Substitutions in a nanobody designed against a BrnT family toxin

The target is a BrnT family toxin from a Planctomycetota bacterium.

Target sequence: MRIVWDSEKETANLERHGIDFATAAQVFADPQAVTDYDADHSRDGEDRWTTIGLAGGLLILVRVTWTDRDGDDEMRIISARPADPRDRTIYLQG

Starting nanobody, numbered sequentially along the chain: QVQLVESGGGLVQPGRSLRLSCAASGYSVSNRYNAWYRQAPGKQRELVASIRGGGDTSYADSVKGRFTISRDNGKNTVYLQMNSLKPEDTAVYYCNVNGRFYWGQGTQVTVSS

The predicted pose of the binder on its target:
């Protein structure tokens, strides 16, 4: 799967959370990353996922929200934020 | 290296039960999205059952009340209990671990008189 994103969403995310999507994408190379389905924000035709993993040269734990669609070989990053304590617990226990 | 080994498929009569197992090595099944998919001849692969990181489960309408997904973290294994099997359940069943990332090779389930 290829990693893609909207540049306007990346700019907004950098302003809001201090993380650009190039950095966020590093979580997908973390062999210990934890991926789960986001049932509350998924809808017909678009599944939403969260991945918790290490980024920023392995120094920052990040929660990345991404989507995929049928027929697409792409992961679309839609937001990223620093892990909160719950995210950290999930990653460390996973 | 992640390996997923499915087992428990076979040929059974309608109304009988089977339990599928997906034993994972090299990767944990805990705290992650895990699922069973199936693909019948000439059809697209469809989601049958899923279990989220927190333990919440979801089922396709066609299998609700008959199938149960579960996870044993100690054995690093995901299960699908299939009760009251019907001919339309005939398919290759695939284990999926950690969202869309890891897939088994599939196990055949055939329900026929």
């Amino acid at each position: 799967m290829r990693i893609v994103w909207d540049s306007e969403k990346e700019t907004a995310n950098l302003e809001r959370h201090g993380i650009d999507f190039a950095t966020a994408a590093q979580v997908f190379a973390d062999p210990q990353a934890v991926t789960d389905y986001d049932a509350d924000h998924s809808r017909d035709g678009e599944d939403r996922w969260t991945t918790i993993g290490l980024a920023g040269g392995l120094l920052i734990l990040v929660r990345v929200t991404w989507t995929d669609r049928d027929g697409d070989d792409e992961m679309r990053i839609i937001s990223a934020r620093p892990a909160d304590p719950r995210d950290r617990t999930i990653y460390l226990q996973g | 290296q992640v390996q997923l080994v499915e087992s428990g498929g076979g040929l059974v009569q309608p109304g009988r039960s089977l339990r599928l197992s997906c034993a994972a090595s090299g990767y944990s099944v805990s705290n992650r999205y895990n699922a069973w998919y199936r693909q019948a001849p000439g059809k697209q692969r469809e989601l049958v059952a899923s279990i989220r990181g927190g333990g919440d489960t979801s089922y396709a309408d066609s299998v609700k009340g008959r199938f149960t997904i579960s996870r044993d973290n100690g054995k690093n294994t995901v299960y699908l209990q299939m009760n009251s099997l019907k001919p339309e359940d005939t398919a290759v069943y695939y284990c999926n671990v950690n969202g869309r990332f890891y897939w088994g090779q599939g196990t055949q389930v055939t329900v026929s008189s």

Nothing here was measured: all structures and effects on binding are computed predictions.

Step 1. G53Y/F101L is predicted to diminish affinity greatly. In the binder's CDR3, F101 lies against target F28, T35, W66 and M75, whereas leucine reaches only M75. In CDR2, Y53 keeps the backbone hydrogen bond to target D36 and adds packing against D36 and I90. Binder R52 gains a salt bridge to D36, but Y27, Y33 and N98 each lose a contact. Poorer filling of the hydrophobic patch is a plausible cause, although the two substitutions are not separated. The starting design remains the parent sequence.

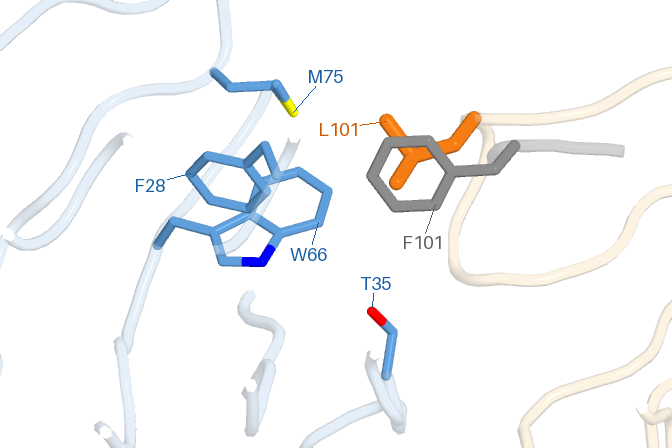
F101L beside target F28, T35, W66 and M75, with the old side chain gray, the new one orange and target residues blue. The close-ups each come from a single predicted structure, whose polar contacts are dashed; the text counts only contacts that most of the models share.

Step 2. The predicted consequence of Y33N is greatly weakened binding. Y33, in the binder's CDR1, forms a backbone-to-backbone hydrogen bond with target T35 and rests its ring against D36, Y37 and W49. The variant cannot be placed reliably on the target. Asparagine could in principle make the same backbone bond, which suggests that the missing ring is what matters.

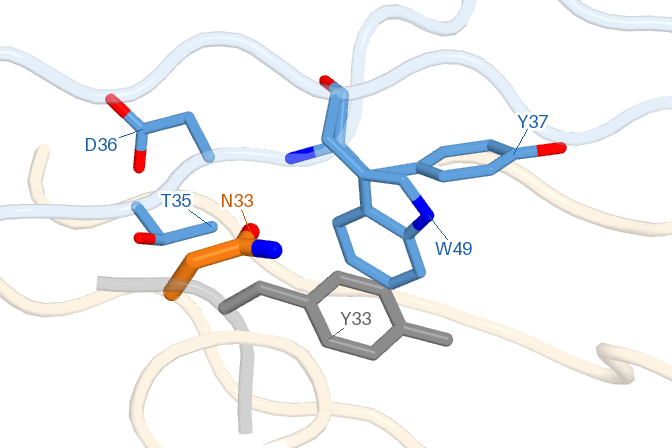
Y33N with target T35, D36, Y37 and W49.

Step 3. Introducing Y33L is expected to lower binding to the target sharply. Again no dependable model of the complex emerges. Leucine is hydrophobic, but shorter than tyrosine and branched rather than flat, so nonpolar character alone seems insufficient beside the target's aromatic Y37 and W49.

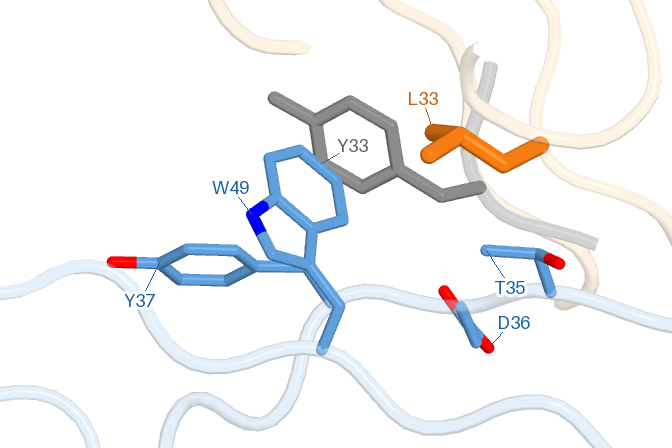
Y33L beside target T35, D36, Y37 and W49.

Step 4. With S30Q/G53F in place, modelled binding is weaker than for the parent sequence. Binder S30 only grazes target Q93 and G94, and Q30 stays similarly peripheral. F53 lies against target D36 and I90 but lacks glycine's backbone hydrogen bond to D36. Elsewhere, binder N31 gains a hydrogen bond to target Q93, and R100 reaches target D72. The added contacts apparently do not offset the cost, which cannot be assigned to either substitution alone.

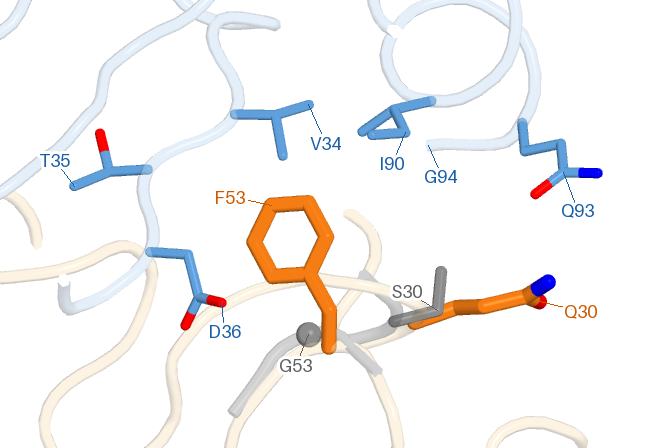
S30Q/G53F with target V34, T35, D36, I90, Q93 and G94.

Step 5. R32L/G53S seems, in the prediction, to diminish affinity severely. In the parent sequence, R32 hydrogen-bonds to the backbone of target Q32 and leans on V34 and G94, while G53 bonds to target D36. Leucine cannot supply a side-chain hydrogen bond, and serine restricts the backbone more than glycine does. Either could matter, but the variant's placement is too uncertain to tell.

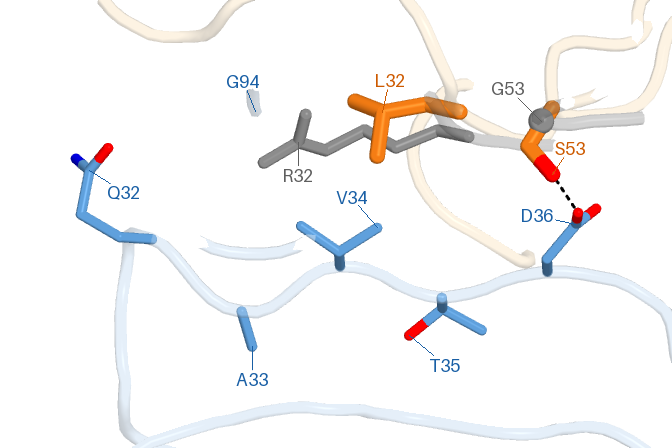
R32L/G53S with target Q32, A33, V34, T35, D36 and G94.

Step 6. The computed consequence of F101Y is weakened binding. The binder's ring retains its contact with target F28 but loses T35, W66 and M75. Tyrosine differs only by a hydroxyl, so this largely nonpolar patch probably accommodates the longer, polar tip poorly.

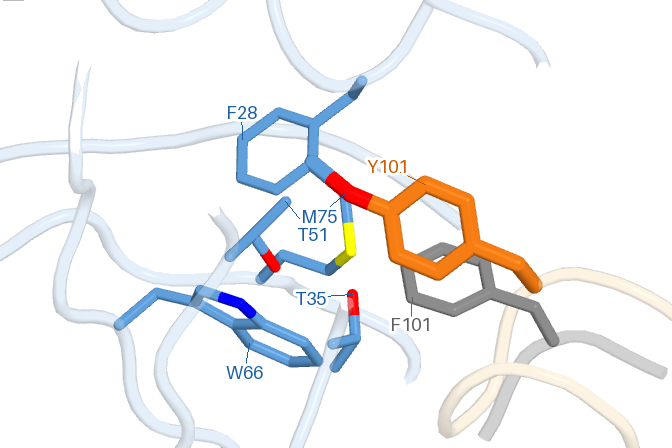
F101Y with target F28, T35, T51, W66 and M75.

Step 7. Introducing Y33K is predicted to lower binding greatly. Although lysine might be imagined pairing with target D36, no reliable binding geometry is found. As with asparagine and leucine, the likely deficit is the broad ring that meets target Y37 and W49.

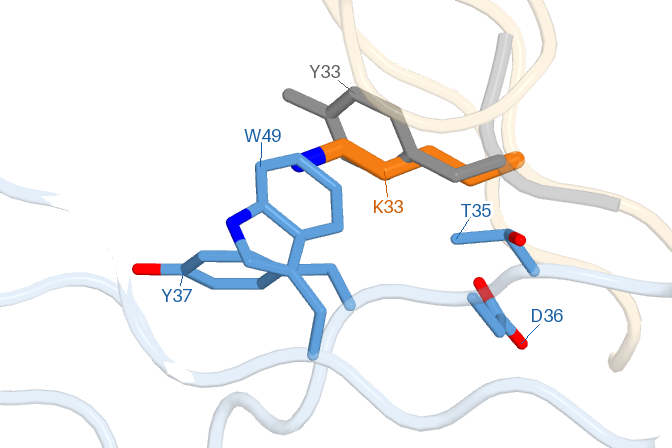
Y33K laid onto the earlier design's pose, with target T35, D36, Y37 and W49.

Step 8. With R32Y/Y33M in place, predicted binding is far weaker than for the parent sequence. The pair replaces both the arginine that bonds to target Q32 and the ring that covers target D36, Y37 and W49, and the new contacts cannot be established. The result fits a need for tyrosine at binder position 33, though R32Y may contribute.

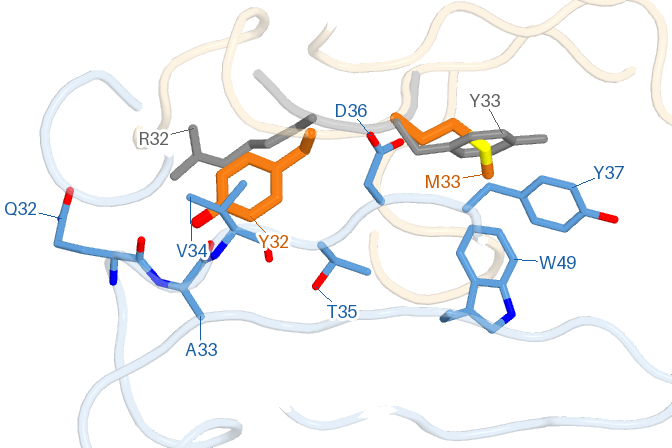
R32Y/Y33M laid onto the earlier design's pose, with target Q32 through Y37 and W49.

Step 9. S28R/N98W is computed to diminish affinity greatly. Binder S28 only brushes target G94, whereas N98, in CDR3, sits against target T35 and hydrogen-bonds to its backbone. The variant yields no trustworthy complex. Tryptophan may be too bulky to preserve this close polar contact, but an effect of S28R is not excluded.

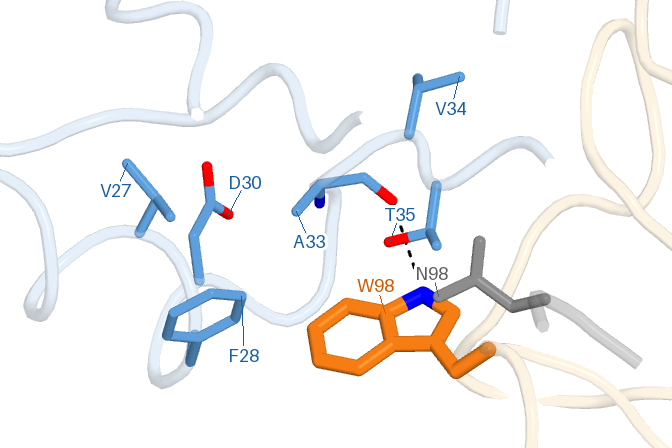
N98W with target V27, F28, D30, A33, V34 and T35.

Step 10. The expected consequence of N31H/G53R is weakened binding. Binder H31, like the asparagine before it, makes only glancing contact near target V34, Q93 and G94. R53 keeps the backbone bond to target D36 and lies along D36 and I90 without forming a salt bridge. Binder Y33 loses its packing against D36, as in step 1, so a large residue at 53 may compete for that surface, although neither substitution is tested alone.

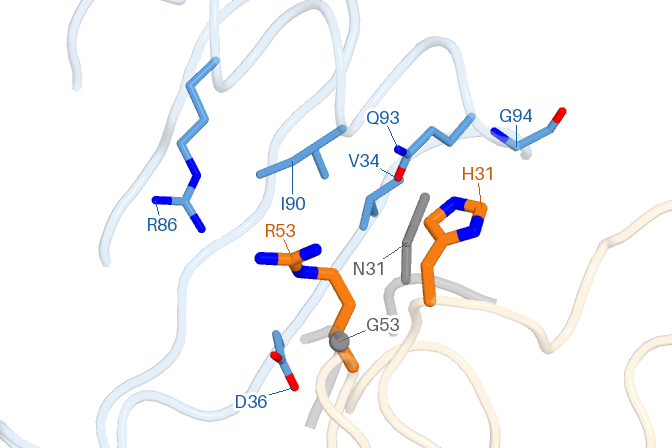
N31H/G53R with target V34, D36, R86, I90, Q93 and G94.

Step 11. Introducing G99L is expected to lower binding drastically. Binder G99 lies between two contacting CDR3 residues and itself just skims target T35 and W49. With leucine, the binder has no well-defined position on the target. The loop may lack room for a side chain or need glycine's backbone freedom. The parent sequence is still the starting design.

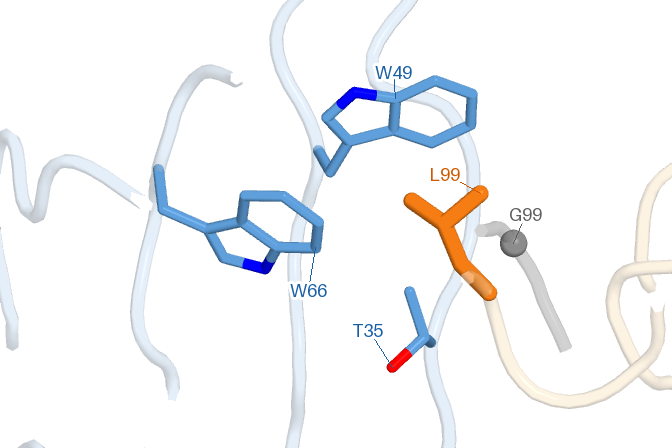
G99L with target T35, W49 and W66.

Step 12. With N98D in place, predicted binding is stronger than for the parent sequence. Aspartate, nearly identical in shape, keeps both the packing against target T35 and the hydrogen bond to its backbone. Elsewhere, binder N31 gains a hydrogen bond to target Q93, R52 settles against target Y37, and R100 adds a salt bridge to target D73. Binder Y27 and R32 lose their bonds to the target backbone, and R32 leaves target G94. The local contacts do not explain the gain, which may reflect this wider adjustment. N98D is carried forward.

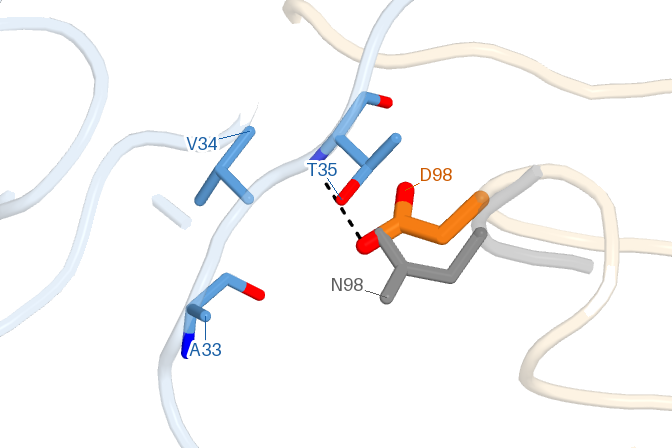
N98D with target A33, V34 and T35.

Step 13. G99A appears in the model to diminish affinity greatly. Where glycine only grazes target W49, alanine packs against W49 and W66, yet neighboring binder R100 loses its salt bridge to target D73. Together with G99L, this suggests that even a methyl group disturbs the fit of CDR3, despite adding contact. Glycine is retained.

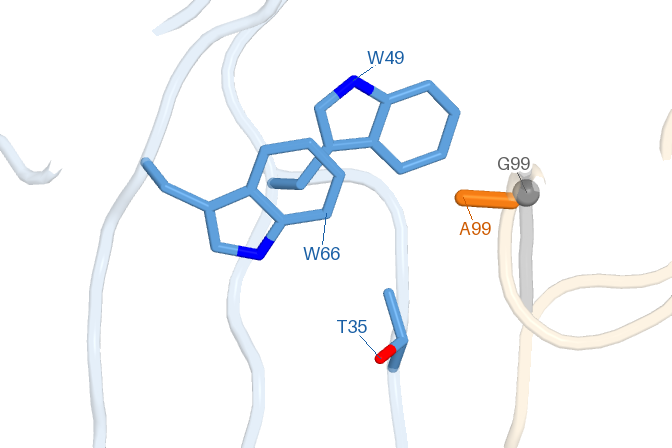
G99A with target T35, W49 and W66.

Step 14. The predicted consequence of Y27H/S58K is strengthened binding. Binder Y27 has no persistent target contact in the parent sequence, whereas H27 hydrogen-bonds to the backbone of target P31. Neither serine nor lysine at 58, in CDR2, engages the target steadily. Binder R52 gains a bond to the backbone of target Y37, while R100 loses its salt bridge to target D73, so that bridge seems dispensable. Histidine offers the more direct explanation, but its effect is not isolated. Both substitutions join the parent sequence.

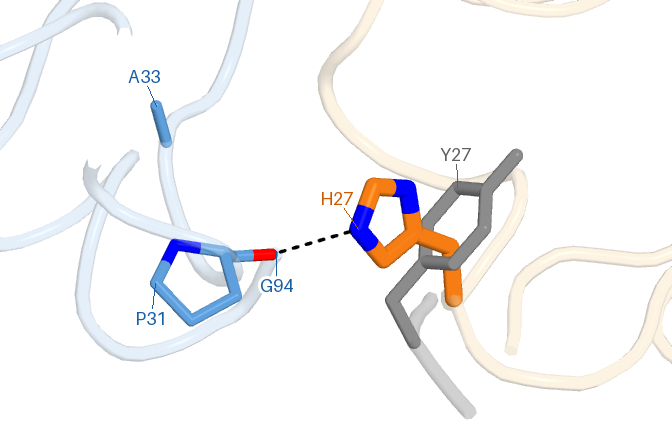
Y27H with target P31, A33 and G94.

Step 15. Introducing R52N is predicted to leave binding about the same. Binder R52 bonds to the backbone of target Y37 and rests against Y37 and A39, while the shorter asparagine merely brushes target D36. The lost contacts do not account for the unchanged outcome; perhaps they only just repay the cost of ordering and desolvating arginine. R52N is not carried forward.

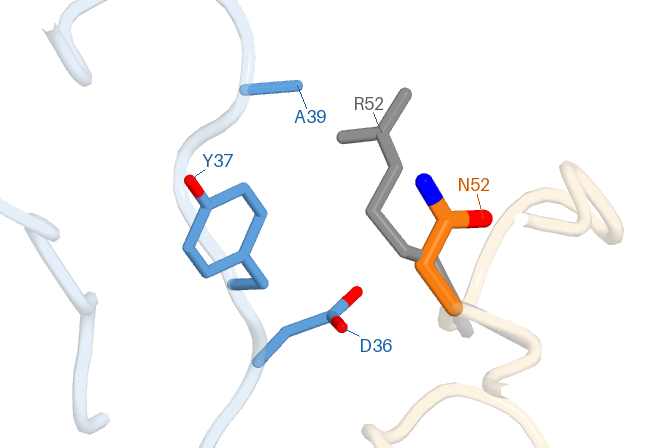
R52N with target D36, Y37 and A39.

Step 16. With N31L/R52L in place, modelled binding is stronger than for the parent sequence. Binder L31 trades a hydrogen bond to target Q93 for packing against the helical residues I90 and Q93. Binder L52 stays against target Y37 but gives up the backbone bond and the contact with A39. Nonpolar side chains plausibly suit the isoleucine and tyrosine surfaces, and step 15 suggests that arginine is expendable, though each leucine's share is unknown. Both are kept.

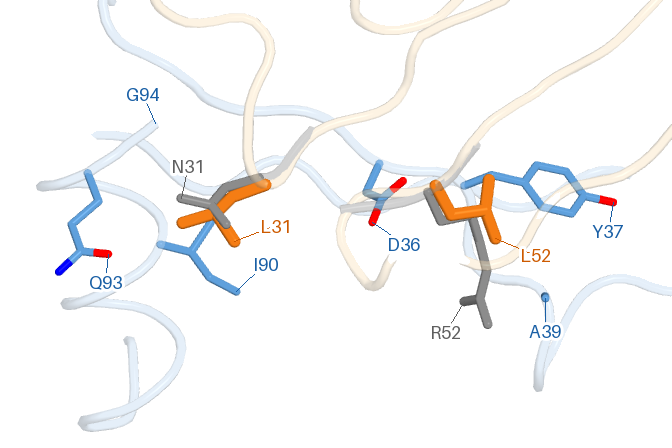
N31L/R52L with target D36, Y37, A39, I90, Q93 and G94.

The best design overall carries Y27H/N31L/R52L/S58K/N98D. It is predicted to bind far better than the starting design, and its interface is modelled with confidence.

Final sequence: QVQLVESGGGLVQPGRSLRLSCAASGHSVSLRYNAWYRQAPGKQRELVASILGGGDTKYADSVKGRFTISRDNGKNTVYLQMNSLKPEDTAVYYCNVDGRFYWGQGTQVTVSS

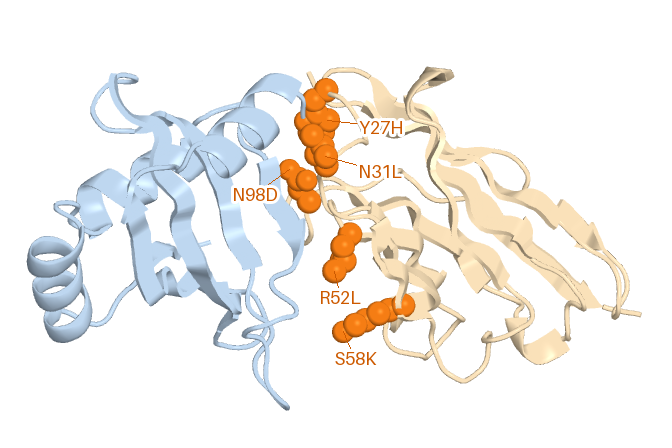
The final complex, with the target pale blue, the binder pale orange and side chains that differ from the start as orange spheres.

The predictions favor a binder that hydrogen-bonds along the target's V34 to Y37 strand and flanks it with aromatic packing. Binder Y33 pairs with the T35 backbone and covers target D36, Y37 and W49, while F101 occupies the patch around target F28, W66 and M75. In CDR3, aspartate is preferred to asparagine at 98, and glycine is favored at 99. Binder R100, never varied, forms a salt bridge with target D68. R32, varied only in pairs, bonds to the backbone of target A33 in the final model.

Around this core, the predictions favor leucines at binder positions 31 and 52 together, facing target I90 and Y37. H27 and K58 are likewise supported only as a pair, and neither is among the final model's main contacts. They disfavor asparagine, leucine or lysine at 33, leucine or a hydroxylated ring at 101, and a side chain at 99. Replacing G53 or adding bulk at 98 also looks unfavorable, although that evidence comes only from paired substitutions.